User: Here is the target, a YmaF family protein from Bacillota: MTISTQTHVHEIQGSTMIFAEIPHNHRFAGMTGQVIPIGNNDHIHSFEMNTDFTEIHLHGVGGFTGPSIFVGNGRHIHFASGTSTLNRGHVHGFLFATFIDDPLRD

And here is the starting nanobody: EVQLVESGGGLVQPGGSLRLSCVGSGRSARRSSVGWYRQAPGQEPEFLARINRFGQTVYADSVKGRFTISRDLAKSTVYLQMDYLKPEDTAVYYCNAYDFSSNGQAWGQGTQVTVSS

Structure prediction before any mutation:
């Protein structure tokens, strides 16, 4: 049985917030998963990646984006925010917008 | 590779509850994102809920407040608790696993849920 959910993904590039007690942050990049329809002809995406390795550790960055945000020319983005996984006794906040859904259309 | 087996479906009266299980096996079962979908005859498949390897969850608007997804990593099992069931919830329920590290995906064979007086 095949339920097709493949339509599009978005590239992600971002940085975590600074951990104030021992100042540092982490960079991350990746792609979302495929569309997750949520109703009312709108959708979100899952995301899950590791940060860079810095200060002798890394964190996971994961969650679900907000709904689509139209940015013109038939393209959209999504905002996402949250808190990284716990490592070395701390977490980092994050906030980013995805890249557009289709860089190849006219 | 991940293999998934759903269970817990059956016949239930309106207003009743069921708990579906999705047991995963294979190398990536515990690290996979797992979601539940359903399909009634003649209808398009409908997303219900998903839980990622970090335990974060999302729900479709149609089931928020009635359905709860949860995960027992030790048993490699994901549950869908369905409360206040309605006849409209009658469908075959499928679980889906997605592994971000390999882009691998797997589906179970489905379990029937029937809500009827």
């Amino acid at each position: 049985m095949t339920i097709s959910t493949q339509t599009h993904v978005h590239e992600i590039q971002g940085s975590t917030m600074i951990f104030a007690e021992i100042p540092h942050n982490h960079r991350f990049a990746g792609m979302t998963g495929q569309v997750i329809p949520i109703g009312n002809n709108d959708h979100i995406h899952s995301f899950e990646m590791n940060t860079d390795f810095t200060e002798i550790h890394l964190h996971g960055v994961g969650g679900f984006t907000g709904p689509s945000i139209f940015v013109g020319n038939g393209r959209h983005i999504h905002f996402a925010s949250g808190t990284s996984t716990l490592n070395r006794g701390h977490v980092h906040g994050f906030l980013f917008a995805t890249f557009i859904d289709d860089p190849l259309r006219d | 590779e991940v293999q998934l087996v759903e269970s817990g479906g059956g016949l239930v009266q309106p207003g009743g509850s069921l708990r579906l299980s999705c047991v995963g096996s294979g190398r990536s079962a515990r690290r996979s994102s797992v979601g539940w979908y359903r399909q009634a005859p003649g209808q398009e498949p409908e997303f219900l809920a998903r839980i990622n390897r970090f335990g974060q969850t999302v729900y479709a608007d149609s089931v928020k407040g009635r359905f709860t997804i949860s995960r027992d990593l030790a048993k490699s099992t994901v549950y869908l608790q369905m409360d206040y069931l309605k006849p409209e919830d009658t469908a075959v329920y499928y679980c889906n696993a997605y592994d971000f590290s390999s882009n691998g995906q797997a589906w179970g064979q489905g379990t029937q849920v029937t809500v009827s007086s």

Where is the site?

Expert: It spans the target's strand residues Ile36 to Gly39, Ile44, Ser46 to Glu48 and Gly60 to Phe64, plus loop residues including Met1, Ile3, Gly33 and Thr85. Numbering is sequential along each chain, with no antibody scheme. All structures and binding changes here are computed, not observed. Substitutions are always in the nanobody and are compared with the current lead, initially the starting design.

User: With Arg50Lys + Phe54Pro + Phe100Tyr, is binding tightened or loosened?

Expert: In CDR2, Arg50 rests on target Phe64, and Phe54 on target Glu48, Gly60, Gly62 and Thr85. In CDR3, Phe100 covers target Gly33 and Ser46 to Glu48. Binding is predicted to loosen greatly, with no reliable pose. Proline removes an aromatic face and constrains the backbone, but any of the three could contribute.

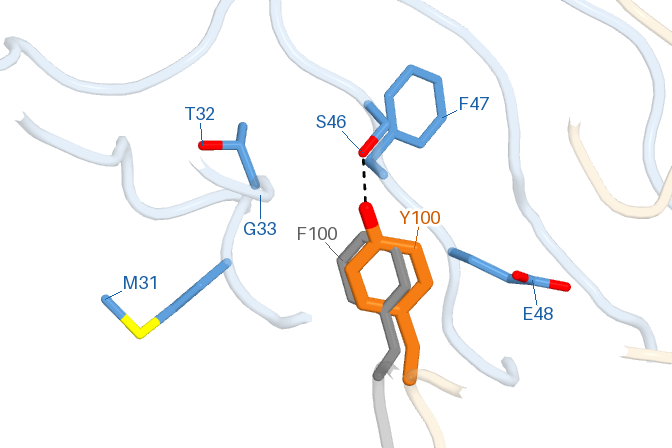
Phe100Tyr near target Gly33 and Ser46 to Glu48, with the old side chain gray, the new one orange and target residues blue. Throughout, dashed lines are the polar contacts of just the one model drawn; only those that persist from model to model count as bonds in the text.

User: True or false: Asn52Arg + Thr57Gln + Phe100Pro would favor binding.

Expert: Besides replacing Phe100, this changes two CDR2 residues that graze target Phe64, with Asn52 also skimming target Gly62 and Gly63. False; it is predicted to disfavor binding strongly. No dependable complex emerges, perhaps because arginine crowds the strand or proline distorts CDR3.

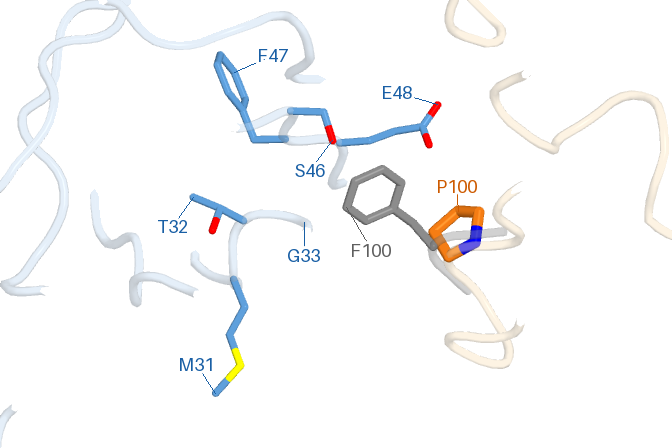
Phe100Pro laid onto the earlier design's pose, beside target Gly33 and Ser46 to Glu48.

User: Does binding survive Phe54Asn + Gln105Thr intact?

Expert: Phe54 lies over the target's glycine-rich strand, while CDR3's Gln105 brushes target Thr5. No, predicted binding weakens. Neither replacement holds a contact, and framework Asp61 loses its backbone hydrogen bond to target Ile38. Asparagine is probably too small and polar to replace the ring.

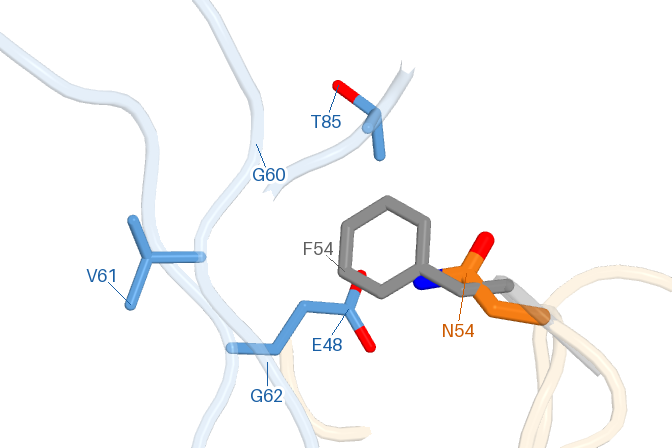
Phe54Asn beside target Glu48, Gly60, Gly62 and Thr85.

User: Basic question, but what does Phe54Leu + Val58Gln do to affinity?

Expert: Phe54 covers the target's glycines, and CDR2's Val58 sits against target Ile44 and Phe64. The pair sharply reduces predicted affinity, leaving the pose uncertain. Leucine lacks a flat face, and glutamine puts a polar group on a greasy patch; either could matter.

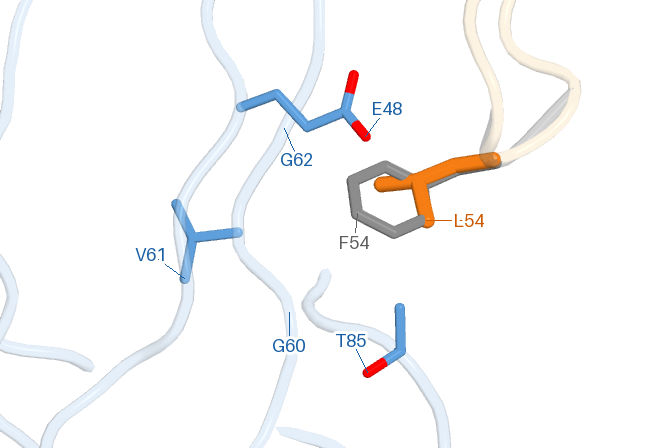
Phe54Leu beside target Glu48, Gly60, Gly62 and Thr85.

User: Does Arg53Ser + Phe54Tyr tighten or loosen binding?

Expert: CDR2's Arg53 forms a salt bridge with target Glu48, which Phe54 also touches. Seemingly neither, in the prediction, so the lead stays. Ser53 hydrogen-bonds to target Glu48, while Tyr54 keeps the ring's contacts and adds target Val61. The salt bridge appears replaceable, at least in this pairing.

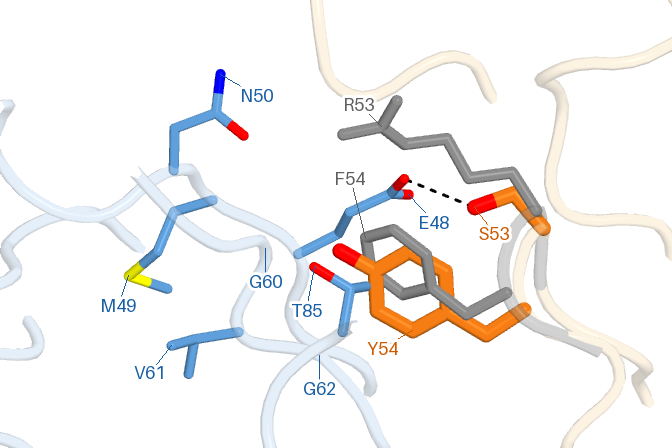
Arg53Ser + Phe54Tyr around target Glu48, Gly60 to Gly62 and Thr85.

User: True or false: Arg50Ala + Phe54His + Phe100Tyr would favor binding.

Expert: This changes Arg50, on target Phe64, and both phenylalanines flanking target Glu48. False; it is expected to disfavor binding. Ala50 still reaches target Phe64. His54 hydrogen-bonds to target Glu48 but leaves the glycines, and Tyr100 shifts to target Thr32 and Gly33. Reduced strand coverage may explain the loss.

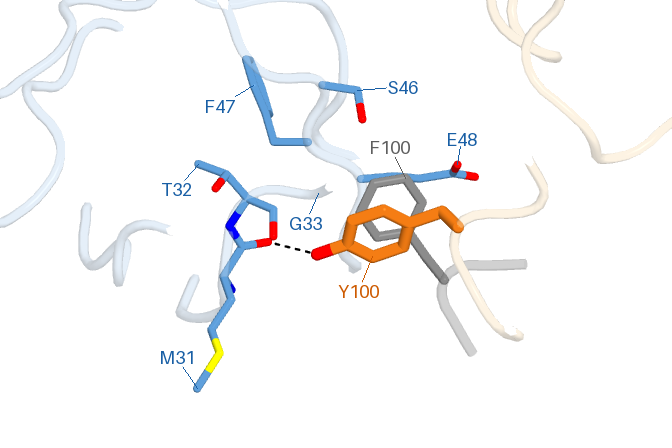
Phe100Tyr among target Thr32, Gly33 and Ser46 to Glu48.

User: Does binding come through Asn52Val + Gln56Thr + Val58Gln intact?

Expert: All three border target Phe64, and CDR2's Gln56 hydrogen-bonds to the backbone of target Gly62 and Gly63. No, modelled binding weakens drastically, without a trustworthy pose. Removing both amides beside exposed backbone may hurt, as may glutamine at 58.

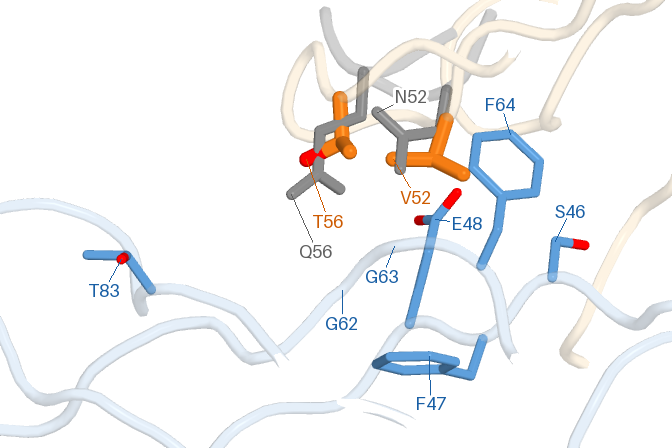
Asn52Val + Gln56Thr beside target Gly62, Gly63 and Phe64.

User: What does Arg50Lys + Thr57Ala + Phe100Thr do to affinity?

Expert: Arg50 and, faintly, Thr57 meet target Phe64; Phe100 covers target Ser46 to Glu48. Predicted affinity falls. Lys50 keeps target Phe64 and adds Ile36, and Ala57 remains peripheral. Thr100 has no lasting contact, making the missing ring the likeliest cause.

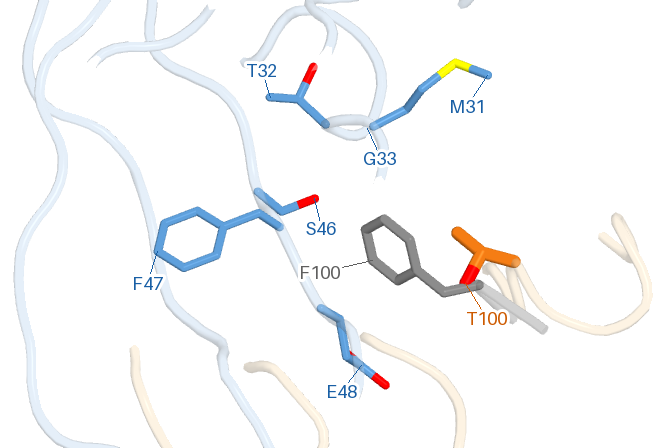
Phe100Thr near target Gly33 and Ser46 to Glu48.

User: With Arg53Lys + Phe100Trp, is binding tighter or looser?

Expert: Both original residues touch target Glu48, Arg53 through its salt bridge. Looser, by the look of the prediction. Lys53 preserves the bridge, and Trp100 keeps the ring's contacts and adds target Thr32. Phe54 slips off target Gly60, but the contacts don't clearly explain the decline.

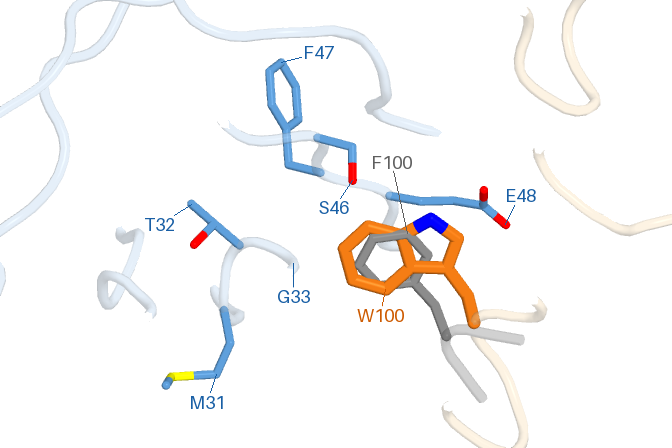
Phe100Trp against target Thr32, Gly33 and Ser46 to Glu48.

User: True or false: Arg50Thr + Arg53Trp would favor binding.

Expert: These arginines meet target Phe64 and Glu48, respectively. False; computed binding is weaker. Thr50 retains its contact and Trp53 leans on target Glu48 and Thr85, but the salt bridge and Gln56's backbone hydrogen bonds disappear. Tryptophan's bulk may displace the loop.

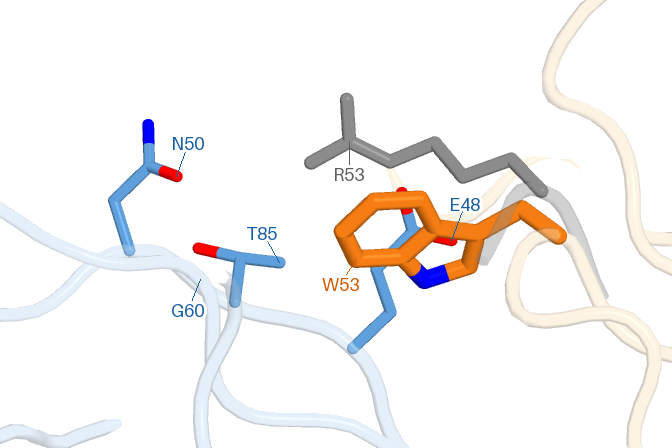
Arg53Trp beside target Glu48 and Thr85.

User: Does binding survive Phe54Tyr + Thr57Val + Phe100Tyr?

Expert: The two rings flank target Glu48, and Thr57 skirts target Phe64. Not intact: it is predicted to weaken. Tyr54 keeps only target Gly62 and Thr85, and Val57 stays marginal. Tyr100 hydrogen-bonds to target Met31's backbone and leaves Ser46 and Phe47. Since Tyr54 was tolerated earlier, Tyr100's hydroxyl may be drawing the binder out of position.

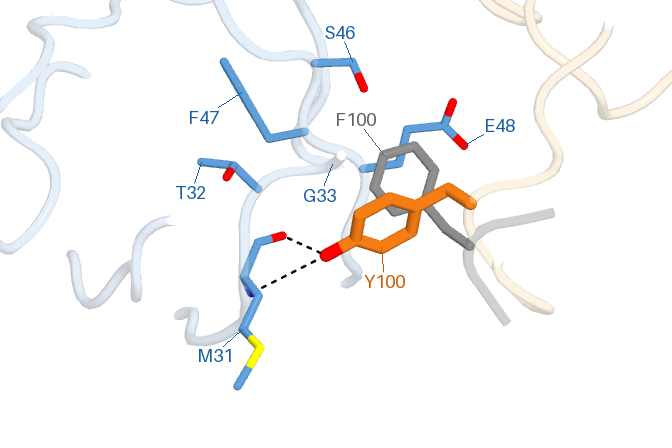
Phe100Tyr near target Met31 to Gly33 and Glu48.

User: How does Phe100Arg + Gln105Asn affect affinity?

Expert: Phe100 lies on target Gly33 and Ser46 to Glu48; Gln105 just reaches target Thr5. Expected affinity drops. Arg100 hydrogen-bonds to the backbone of target Met31 and Thr32, Asn105 makes no stable contact, and Asp61's bond to target Ile38 goes. The new polar contacts apparently cannot replace the ring's packing.

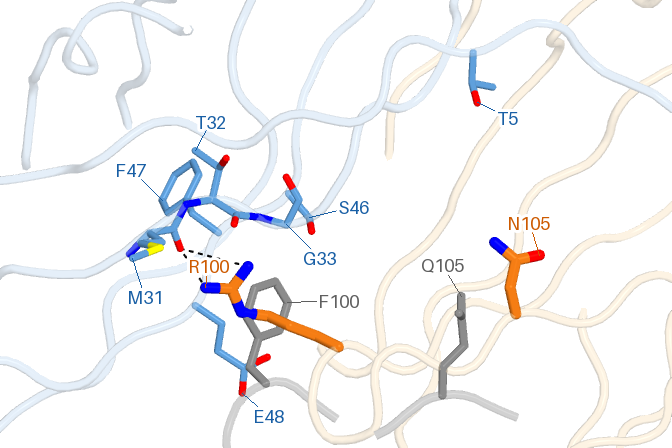
Phe100Arg + Gln105Asn with target Thr5, Met31, Thr32 and Ser46 to Glu48.

User: Is binding tightened or loosened by Phe54Ile + Phe100Tyr?

Expert: Phe54 covers target Gly60 and Gly62, and Phe100 target Ser46 to Glu48. Greatly loosened, in the model, with no credible docking. Other Tyr100 designs hold a pose with a ring at 54, so branched isoleucine probably fits the glycines poorly.

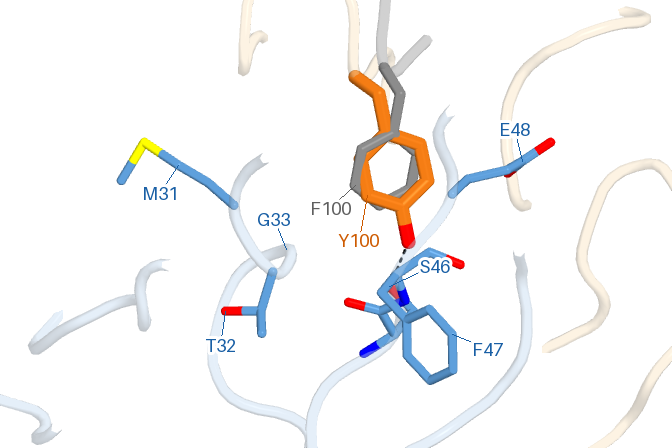
Phe100Tyr beside target Gly33 and Ser46 to Glu48.

User: True or false: Phe54Leu + Phe100Tyr would favor binding.

Expert: The same two rings flanking target Glu48 are replaced. False; predicted binding is far weaker and the pose unresolved. Hydrophobicity alone seems insufficient at 54: glycines leave backbone exposed, which suits a flat ring.

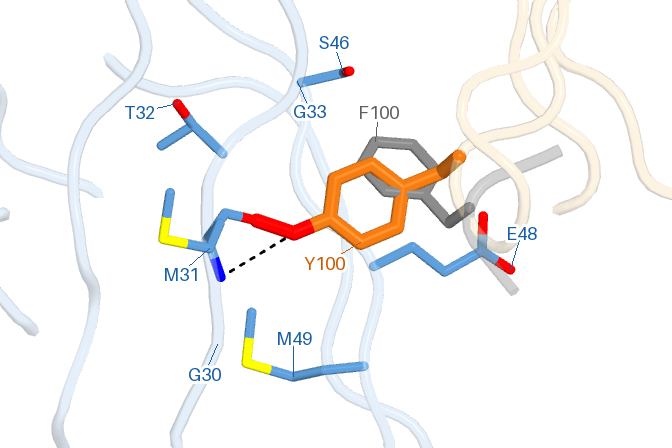
Phe100Tyr near target Gly30 to Gly33, Ser46 and Glu48.

User: Does binding stay intact with Gln56Asn + Val58Ala + Tyr98His?

Expert: Gln56 bonds to the backbone of target Gly62 and Gly63, Val58 touches target Ile44 and Phe64, and CDR3's Tyr98 has no regular partner. Yes, and predicted binding improves, making this the current lead. Asn56 loses those bonds but nestles against target Gly63 and Phe64, Ala58 keeps target Phe64, and His98 stays uninvolved. Binder Asn52 settles onto target Phe64, and binder Ala60 onto target Ile38. Shorter side chains may allow a closer approach, though no substitution is isolated.

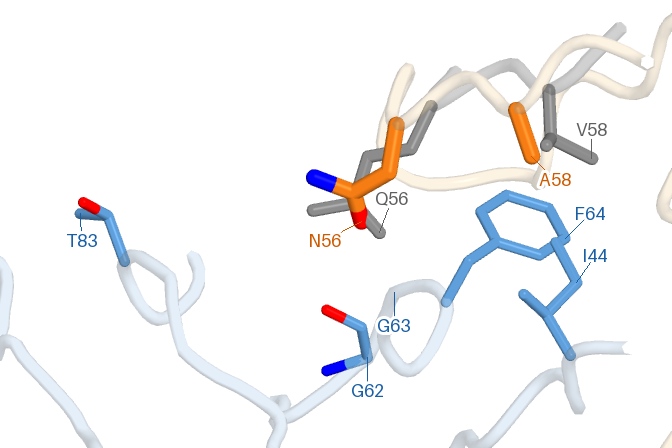
Gln56Asn + Val58Ala beside target Ile44 and Gly62 to Phe64.

User: What does adding Asn52Asp + Gln105Asp do to affinity?

Expert: In the current lead, Asn52 rests on target Phe64 and Gln105 has no persistent contact. Predicted affinity rises, so both carry forward. Asp52 keeps its contact and hydrogen-bonds to target Gly63's backbone, while Asn56 gains a bond to target Gly62's. Carboxylates accept backbone hydrogen bonds well, although Asp105, still without a partner, could contribute indirectly.

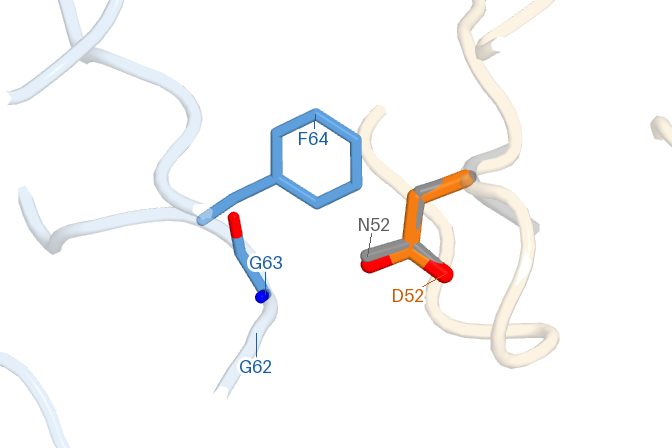
Asn52Asp beside target Gly62, Gly63 and Phe64.

User: With Asn56Trp + Ala58Leu, does binding tighten or loosen?

Expert: Both residues touch target Phe64, and Asn56 also meets target Gly63 and bonds to Gly62. It loosens severely in the prediction, with no convincing pose. The larger side chains probably crowd a close fit.

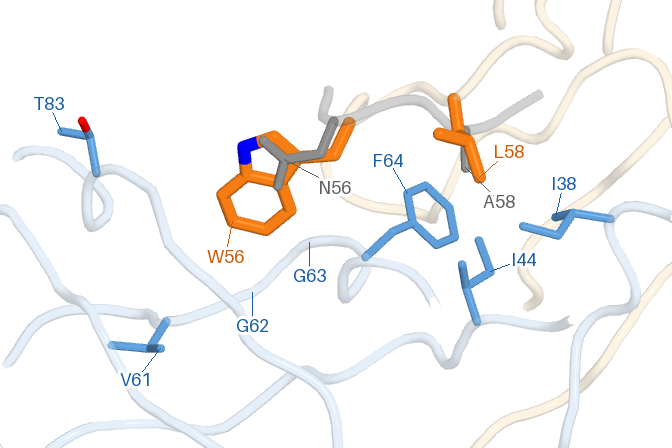
Asn56Trp + Ala58Leu near target Ile44 and Gly62 to Phe64.

User: Which design is best overall, and what does this target want?

Expert: The best carries Asn52Asp + Gln56Asn + Val58Ala + Tyr98His + Gln105Asp. It is predicted to bind far better than the start, with a confidently modelled interface: EVQLVESGGGLVQPGGSLRLSCVGSGRSARRSSVGWYRQAPGQEPEFLARIDRFGNTAYADSVKGRFTISRDLAKSTVYLQMDYLKPEDTAVYYCNAHDFSSNGDAWGQGTQVTVSS

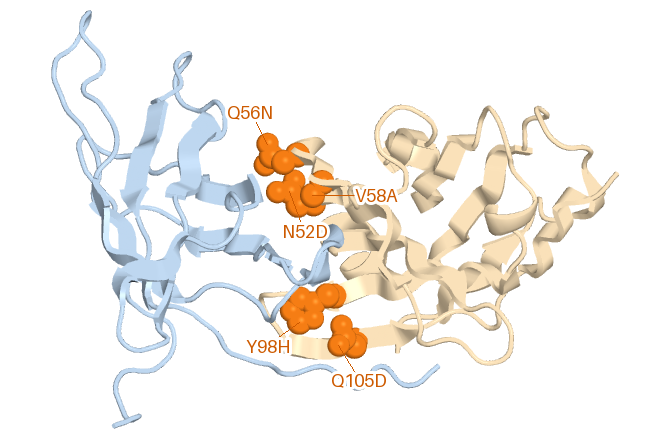
The final complex, target pale blue and binder pale orange, with changed side chains as orange spheres.

The predictions favor two aromatic anchors: phenylalanine, or possibly tyrosine, at binder position 54 over target Gly62 and Thr85, and phenylalanine at 100 against target Ser46 and Glu48. Between them, Arg53 pairs with target Glu48, though serine seems tolerable.

Along target Gly62 to Phe64, they favor compact side chains: Asp52 and Asn56 for backbone hydrogen bonds, and Ala58 beside Arg50 against target Phe64. The unchanged framework contributes too, with Tyr37, Pro45, Tyr94 and Trp107 around target Met1 and Ile3, Phe47 on target Ile36, and Asp61 bonded to target Ile38.

Bearing in mind that every substitution came in combination, the predictions discourage non-aromatic residues or histidine at 54, replacing Phe100, and extra bulk at 52, 53, 56 or 58.